An exposed leucine on the flank of a helix marks the middle of this site on large ribosomal subunit protein uL6, with basic side chains on either side of it. The binder is a helical miniprotein of 78 residues.

Target sequence: MSRIGNSPVAVPSNVTVTINGQNVEVKGPKGTLAIDVPEPITIAQEGDEIVVSRPDDHRKSRSLHGLSRSLINNMVVGVTEGYTIKMEIFGVGYRVLAKGSDLEFSLGYSHPILIKAPEGITFAVDGQTKFSISGIDKQQVGQLAANIRRLRKDDPYKGKGIRYEGEQIRRKVGKTGK

Starting binder: DEEEEEEYDEEVEEIVREMEELLEAIEENGGRDEDEVDRFYELLIELGLRLGINSSRFLDLYSRGDRILDRAEEEAQQ

This is the structural model for those sequences.
Amino acid sequence: MSRIGNSPVAVPSNVTVTINGQNVEVKGPKGTLAIDVPEPITIAQEGDEIVVSRPDDHRKSRSLHGLSRSLINNMVVGVTEGYTIKMEIFGVGYRVLAKGSDLEFSLGYSHPILIKAPEGITFAVDGQTKFSISGIDKQQVGQLAANIRRLRKDDPYKGKGIRYEGEQIRRKVGKTGK
Amino acid sequence: DEEEEEEYDEEVEEIVREMEELLEAIEENGGRDEDEVDRFYELLIELGLRLGINSSRFLDLYSRGDRILDRAEEEAQQ
């Protein structure tokens, strides 16, 4: 039990879990996500918890066990609370506008940049310099945020660009030569 | 191919590149260097947390690692 149940995933009452072999489907108020858990990891629902088990303590099993548990937990959080990344635009003349469900950025290029909302993603704009990306799939939200951040790389000398809200801009030391 | 997209991809590509180098080394020494196998799985976890375990990049490297390590284990048992 302790080795198998170190960190079971709690299942809230508004979430339904369906396990079919290696496929785990998680349905909640915000939507449905599914994952195919790699062997040799096994999944079972025990009451209001999802128990993720490994057959042994070998490296493969330990690694996949922790990863699978984390990703299933992310799915439960995603379908109940969702994930939101807040971002800011800096720079004179730089702005973001809501265009239907999409975003249109003015970032100093010769034309505006339209970012269409993929399925499962909701954009929100606050003023002309703040926006957010929301969805139930943590990886999807994170990757889209990273793609948008890269539309105009932050310039530390001019303070222009797209950043995560609260992002530290200056770091004293990175690894040299690595 | 935008420079900004490459910066996003560079972190994932660096992880993938290191994993591919590790798989080559593991195949050459039959998986006997425990540090190389440990590092491969550390990077596999990081890749899975970034991309998800249903992504094609993750599945490709997971399948290749699984195949190479199984083959090395079979050869050691012959």
């Amino acid at each position: 039990m302790s080795r198998i149940g170190n960190s079971p995933v709690a299942v809230p009452s508004n979430v339904t879990v369906t396990i079919n072999g290696q496929n785990v489907e998680v349905k909640g108020p915000k939507g449905t996500l599914a994952i195919d858990v790699p062997e040799p990891i096994t999944i079972a629902q025990e009451g209001d918890e999802i128990v993720v088990s490994r057959p042994d303590d070998h490296r493969k099993s330990r690694s996949l066990h922790g990863l699978s548990r984390s990703l299933i937990n992310n799915m439960v959080v995603g379908v109940t609370e969702g994930y939101t990344i807040k971002m800011e635009i800096f720079g004179v003349g730089y702005r973001v506008l809501a265009k239907g469900s999409d975003l249109e950025f003015s970032l100093g290029y010769s034309h505006p940049i339209l970012i269409k909302a993929p399925e499962g993603i909701t954009f929100a704009v606050d003023g002309q310099t703040k926006f957010s990306i929301s969805g139930i799939d943590k990886q999807q939200v994170g990757q889209l945020a990273a793609n948008i951040r890269r539309l105009r790389k932050d310039d530390p000398y001019k303070g222009k660009g797209i950043r995560y809200e609260g992002e530290q801009i200056r770091r004293k030391v990175g690894k040299t030569g690595k | 191919d935008e420079e900004e997209e490459e910066e996003y991809d560079e972190e994932v590509e660096e992880i993938v590149r290191e994993m591919e180098e590790l798989l080559e080394a593991i195949e050459e020494n039959g998986g006997r260097d425990e540090d190389e196998v440990d590092r491969f799985y550390e990077l596999l976890i990081e890749l899975g947390l970034r991309l998800g375990i249903n992504s094609s990049r993750f599945l490709d490297l997971y399948s290749r690692g699984d195949r190479i390590l199984d083959r090395a284990e079979e050869e050691a048992q012959q």

Both the structures and the effect of each substitution come from prediction, with nothing measured. Every design modifies the binder of the incumbent, the best design so far, and is compared with it.

## Design 1: Glu6Ser

Glu6, in the binder's opening loop, makes no lasting contact with the target. With serine there, the design comes out ahead in the prediction and becomes the incumbent. Ser6 only grazes target Arg150, and binder Tyr8 loses contact with target Asn147, so the contacts do not explain the gain.

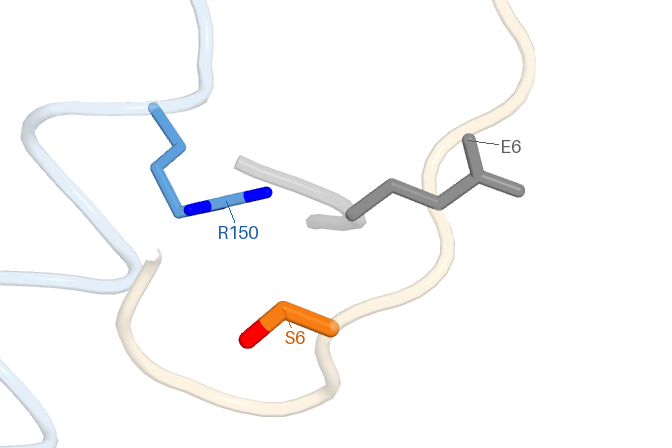
Glu6Ser beside target Arg150, with the old side chain in gray, the new in orange and target residues in blue. Here and below, any dashes link polar atoms that lie close in one sampled model; a bond that most other predictions lack is treated as absent in the text.

## Design 2: Ile53Arg and Asn54Leu

In the loop after binder helix 2, Ile53 rests against target Ile35, Pro38, Leu67 and Leu71, while Asn54 hydrogen-bonds to the backbone of target Asp36. Replacing both brings a large predicted loss. No reliable binding arrangement emerges. A charge in a nonpolar patch and a missing hydrogen bond are both plausible causes.

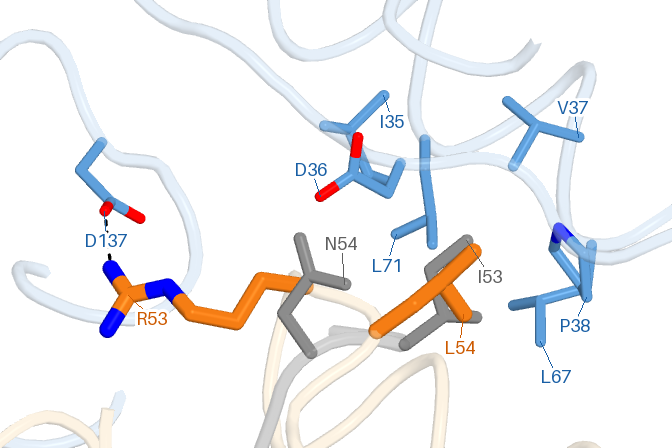
Ile53Arg and Asn54Leu with target Ile35, Asp36, Pro38, Leu67 and Leu71.

## Design 3: Glu4Lys and Asp38Glu

Glu4 has no regular partner, whereas Asp38, in helix 2, forms a salt bridge with target Arg59. The pair of substitutions is predicted to be neutral and is not kept. Lys4 remains unengaged, and Glu38 leans on Arg59 without the salt bridge, suggesting that this ion pair is dispensable here.

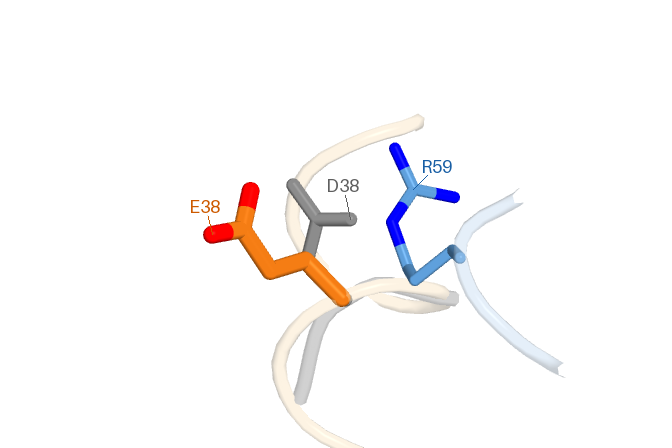
Asp38Glu next to target Arg59.

## Design 4: Leu51Tyr

Leu51, late in helix 2, lies against target Gln143. Tyrosine comes out behind in the prediction. It meets the same glutamine, while contact with target Ala146 passes from binder Asp9 to Tyr8. The larger ring gains no new partner and may unsettle the nearby loop.

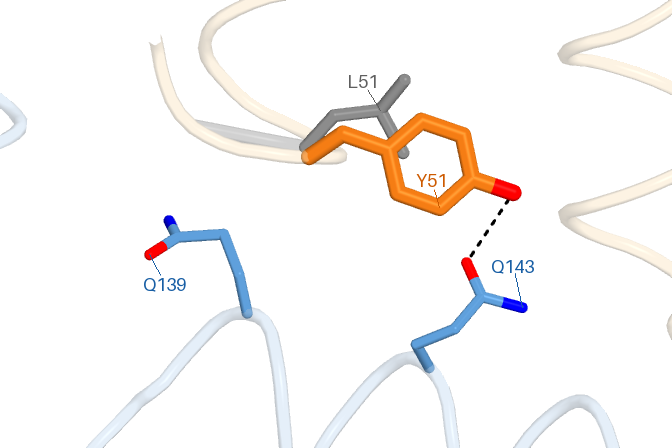
Leu51Tyr with target Gln139 and Gln143.

## Design 5: Tyr41Asp

Tyr41 reaches from helix 2 across target Arg59, Lys60 and Ser63. Aspartate is predicted to be strongly deleterious. Asp41 forms a salt bridge with Arg59 but reaches neither Lys60 nor Ser63. Binder Asp38 loses its own bridge, and binder Ile45 leaves Ser63. An ion pair apparently cannot replace the ring's broad packing.

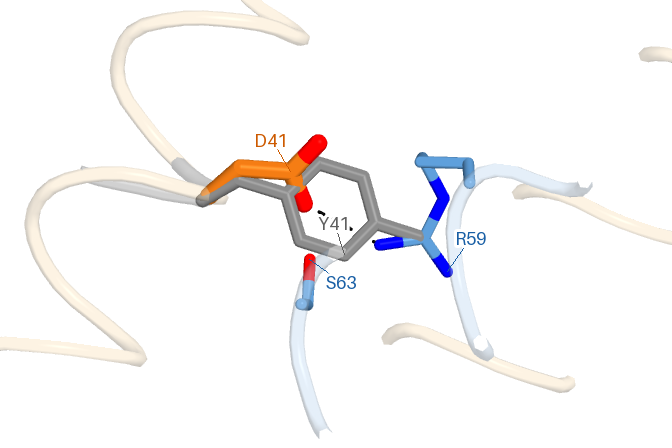
Tyr41Asp with target Arg59 and Ser63, the old binder laid onto the new pose.

## Design 6: Ser6Asp and Leu49Ser

Ser6 brushes target Arg150. Leu49, in helix 2, packs against target Leu67, and its backbone hydrogen-bonds to target Gln139. This design falls far behind in the prediction, and its placement on the target is uncertain. Losing the leucine-to-leucine contact could be responsible, though the aspartate may contribute.

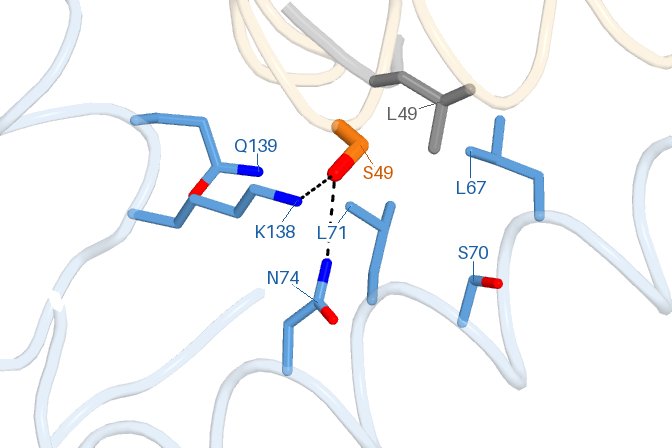
Leu49Ser with target Leu67, Ser70, Leu71 and Gln139.

## Design 7: Tyr41Glu

Glutamate, one carbon longer than aspartate, replaces the ring lying over target Arg59, Lys60 and Ser63. The result is a large predicted loss, with no dependable model of the complex. Extra reach toward the basic residues does not seem to compensate for the missing flat surface.

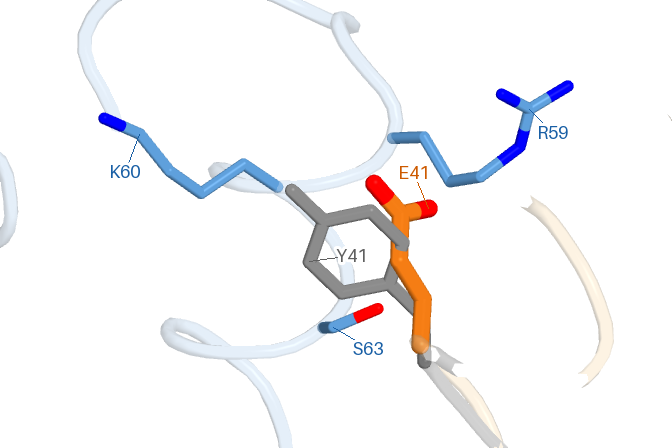
Tyr41Glu with target Arg59, Lys60 and Ser63, the variant laid onto the earlier design's pose.

## Design 8: Tyr41His

Histidine puts a different aromatic ring where Tyr41 meets target Arg59, Lys60 and Ser63. It comes out far behind in the prediction, and the binder finds no convincing placement. Histidine is smaller and more polar, so tyrosine's size and hydrophobic face probably matter more than aromaticity alone.

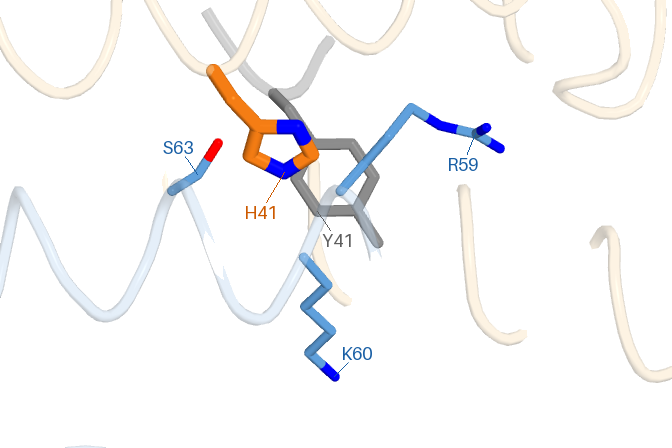
Tyr41His with target Arg59, Lys60 and Ser63.

## Design 9: Ile53Ala

Alanine shortens the loop side chain that touches target Ile35, Pro38, Leu67 and Leu71. The substitution is predicted to be beneficial, and this design becomes the incumbent. Ala53 keeps only the Pro38 contact, while binder Tyr8 regains target Asn147. Isoleucine may have been too bulky for the loop to seat comfortably.

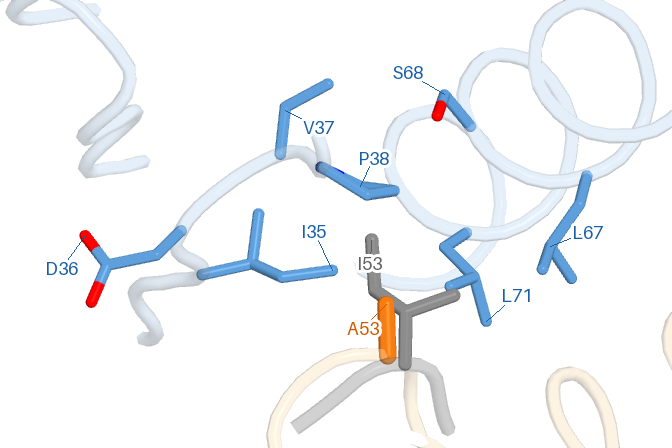
Ile53Ala among target Ile35, Pro38, Leu67 and Leu71.

## Design 10: Glu7Leu and Asn54Asp

Glu7, in the opening loop, makes a backbone hydrogen bond to target Arg150, and Asn54 bonds to the backbone of target Asp36. Together the substitutions leave the prediction about level, so the incumbent stays. Leu7 merely skims target Asn147. Asp54 preserves the bond to Asp36, perhaps because it shares asparagine's shape, although it brings like charges close together.

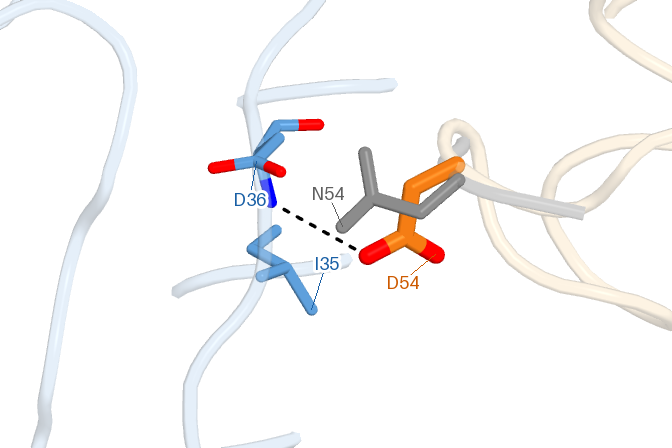
Asn54Asp with target Ile35 and Asp36.

## Design 11: Ala53Gln

Ala53 sits against target Pro38. Glutamine in its place produces a large predicted loss. Gln53 touches target Pro38, Leu67 and Leu71 and hydrogen-bonds to target Ser68, but the binder shifts. Its Asn54 loses the bond to target Asp36, and its Glu10 loses a salt bridge to target Lys153. The longer side chain seems to gain local contacts by displacing others.

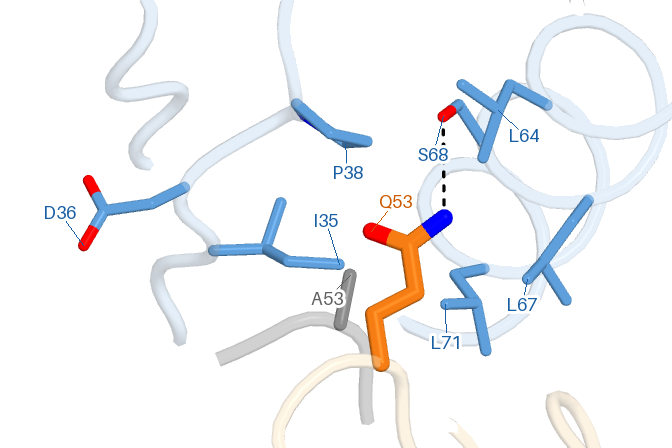
Ala53Gln with target Asp36, Pro38, Leu67, Ser68 and Leu71.

## Design 12: Glu10Gln and Asp38Glu

Glu10, in helix 1, lies against target Arg150 and pairs with target Lys153, while Asp38 pairs with target Arg59. The combination is predicted to be deleterious. Gln10 offers Lys153 only a hydrogen bond, and Glu38 retains the salt bridge. The lost charge is a possible cause, but neither substitution is isolated.

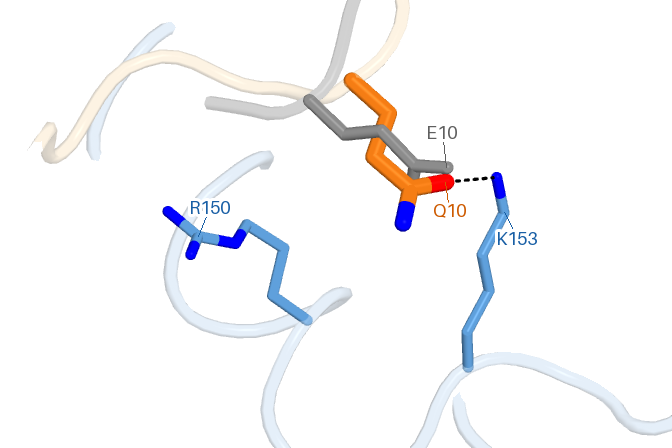
Glu10Gln with target Arg150 and Lys153.

## Design 13: Glu10Thr

Threonine replaces the glutamate engaging target Arg150 and Lys153. The predicted effect is neutral, and it is not adopted. Thr10 makes only glancing contact with either, while binder Val37 picks up target Arg59. Charge at position 10 therefore looks optional, and its removal alone is unlikely to explain the previous loss.

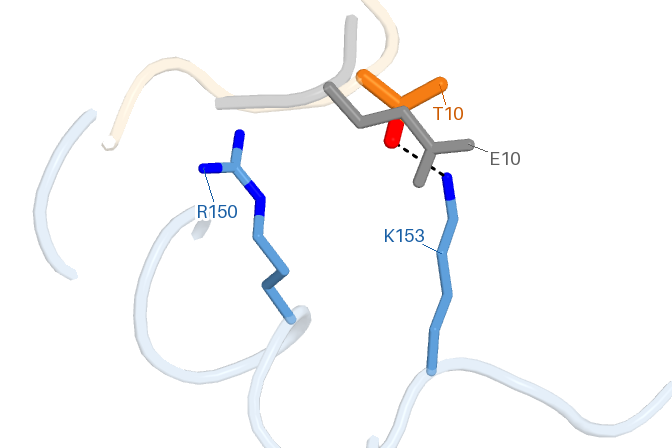
Glu10Thr with target Arg150 and Lys153.

## Design 14: Asn54Thr

Asn54 packs against target Asp36 and hydrogen-bonds to its backbone. With threonine, the design comes out far behind in the prediction. Thr54 holds no lasting contact, and the binder moves. Although polar, this short, branched side chain probably cannot reach the backbone as asparagine and aspartate do.

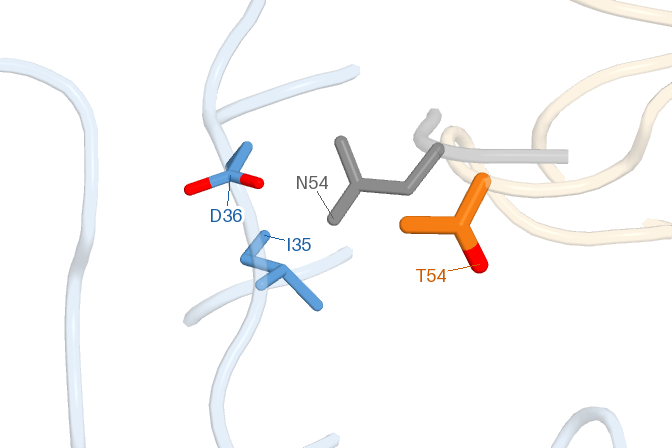
Asn54Thr with target Ile35 and Asp36.

## Design 15: Leu49Arg

Leu49 meets target Leu67 with its side chain and target Gln139 with its backbone. Arginine is predicted to be strongly deleterious. The backbone bond survives, but the Leu67 packing disappears, as does the contact between binder Ala53 and target Pro38. This spot appears to need a nonpolar side chain, consistent with the earlier serine design.

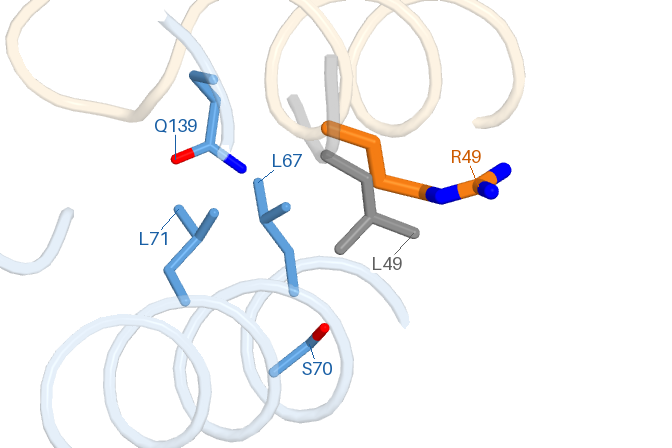
Leu49Arg with target Leu67, Ser70, Leu71 and Gln139.

## Design 16: Arg50Leu and Gly52Asn

Arg50, in helix 2, lightly touches target Gln139 and Gln143, and Gly52, in the following loop, skims target Leu71 and Gln139. A large predicted loss accompanies the pair. Leu50 grazes Gln139, Asn52 additionally brushes target Ile35, and binder Asn54 lets go of target Asp36. The turn may need glycine's compactness, though the leucine could share responsibility.

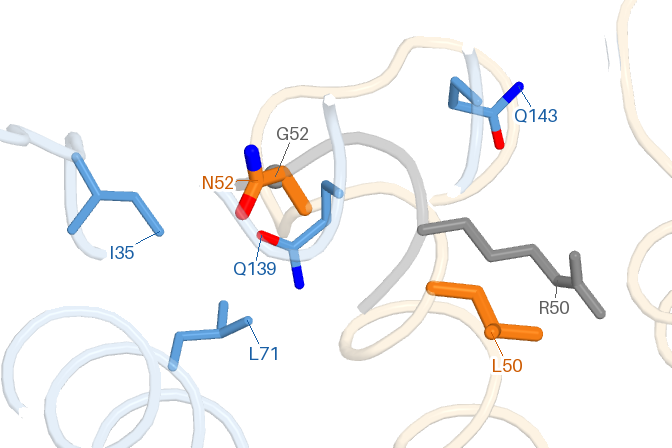
Gly52Asn and Arg50Leu with target Ile35, Leu71, Gln139 and Gln143.

## Design 17: Ile26Met and Tyr62Leu

Ile26, in helix 1, has no consistent target contact. Tyr62, in helix 3, packs against target Lys60 and Leu64 and hydrogen-bonds to the backbone of target Glu39. The design comes out ahead in the prediction and becomes the incumbent. Met26 stays off the interface, and Leu62 only brushes target Pro38, Lys60 and Leu64. Reduced crowding is conceivable, but the contacts do not explain the gain, and neither substitution can be credited alone.

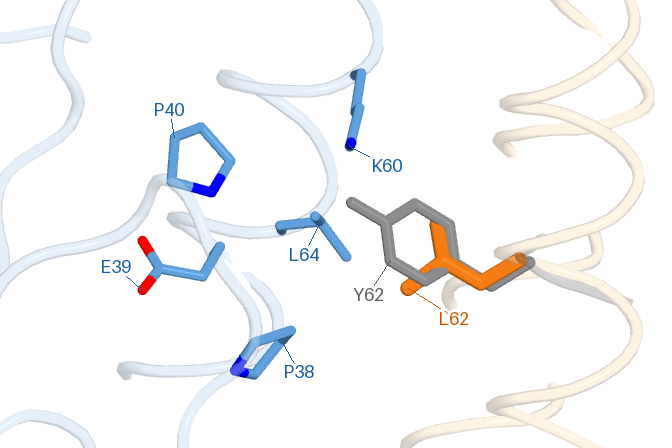
Tyr62Leu with target Pro38, Glu39, Lys60 and Leu64.

## What the predictions favor

The best design carries Glu6Ser, Ile26Met, Ile53Ala and Tyr62Leu. It comes out far ahead of the start, with a confidently predicted interface.

Final binder: DEEEESEYDEEVEEIVREMEELLEAMEENGGRDEDEVDRFYELLIELGLRLGANSSRFLDLLSRGDRILDRAEEEAQQ

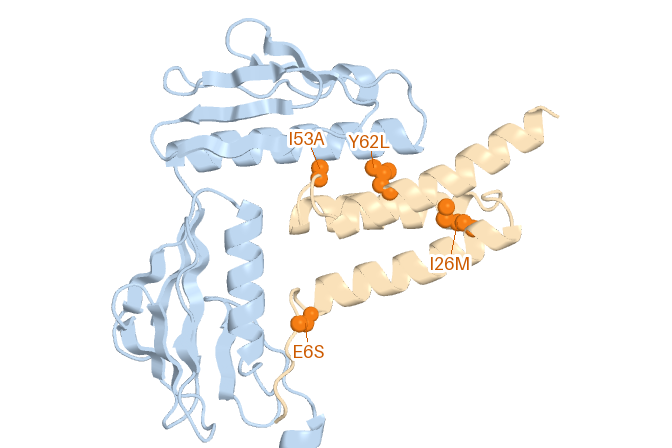
The final complex, with the target pale blue, the binder pale orange and side chains that differ from the start as orange spheres.

The predictions favor a large aromatic, tyrosine, at binder position 41 over target Arg59, Lys60 and Ser63, and a nonpolar leucine at 49 against target Leu67. Binder Ile45 and Phe58 add packing on Ser63 and Leu67, though neither is varied. Leucine is preferred to tyrosine at 51. In the binder's loop, position 53 favors a small nonpolar side chain beside target Ile35 and Pro38, and position 54 needs one that can hydrogen-bond to the backbone of target Asp36, as asparagine does.

Binder Glu10, Asp38 and Asp66 complement the target's basic residues, but the salt bridges at 10 and 38 appear expendable, and the one at 66 is untested. The substitutions to avoid, by these predictions, are acids or histidine at 41, polar or charged residues at 49, long polar side chains at 53, threonine at 54, and the joint replacement of Arg50 and Gly52 with leucine and asparagine.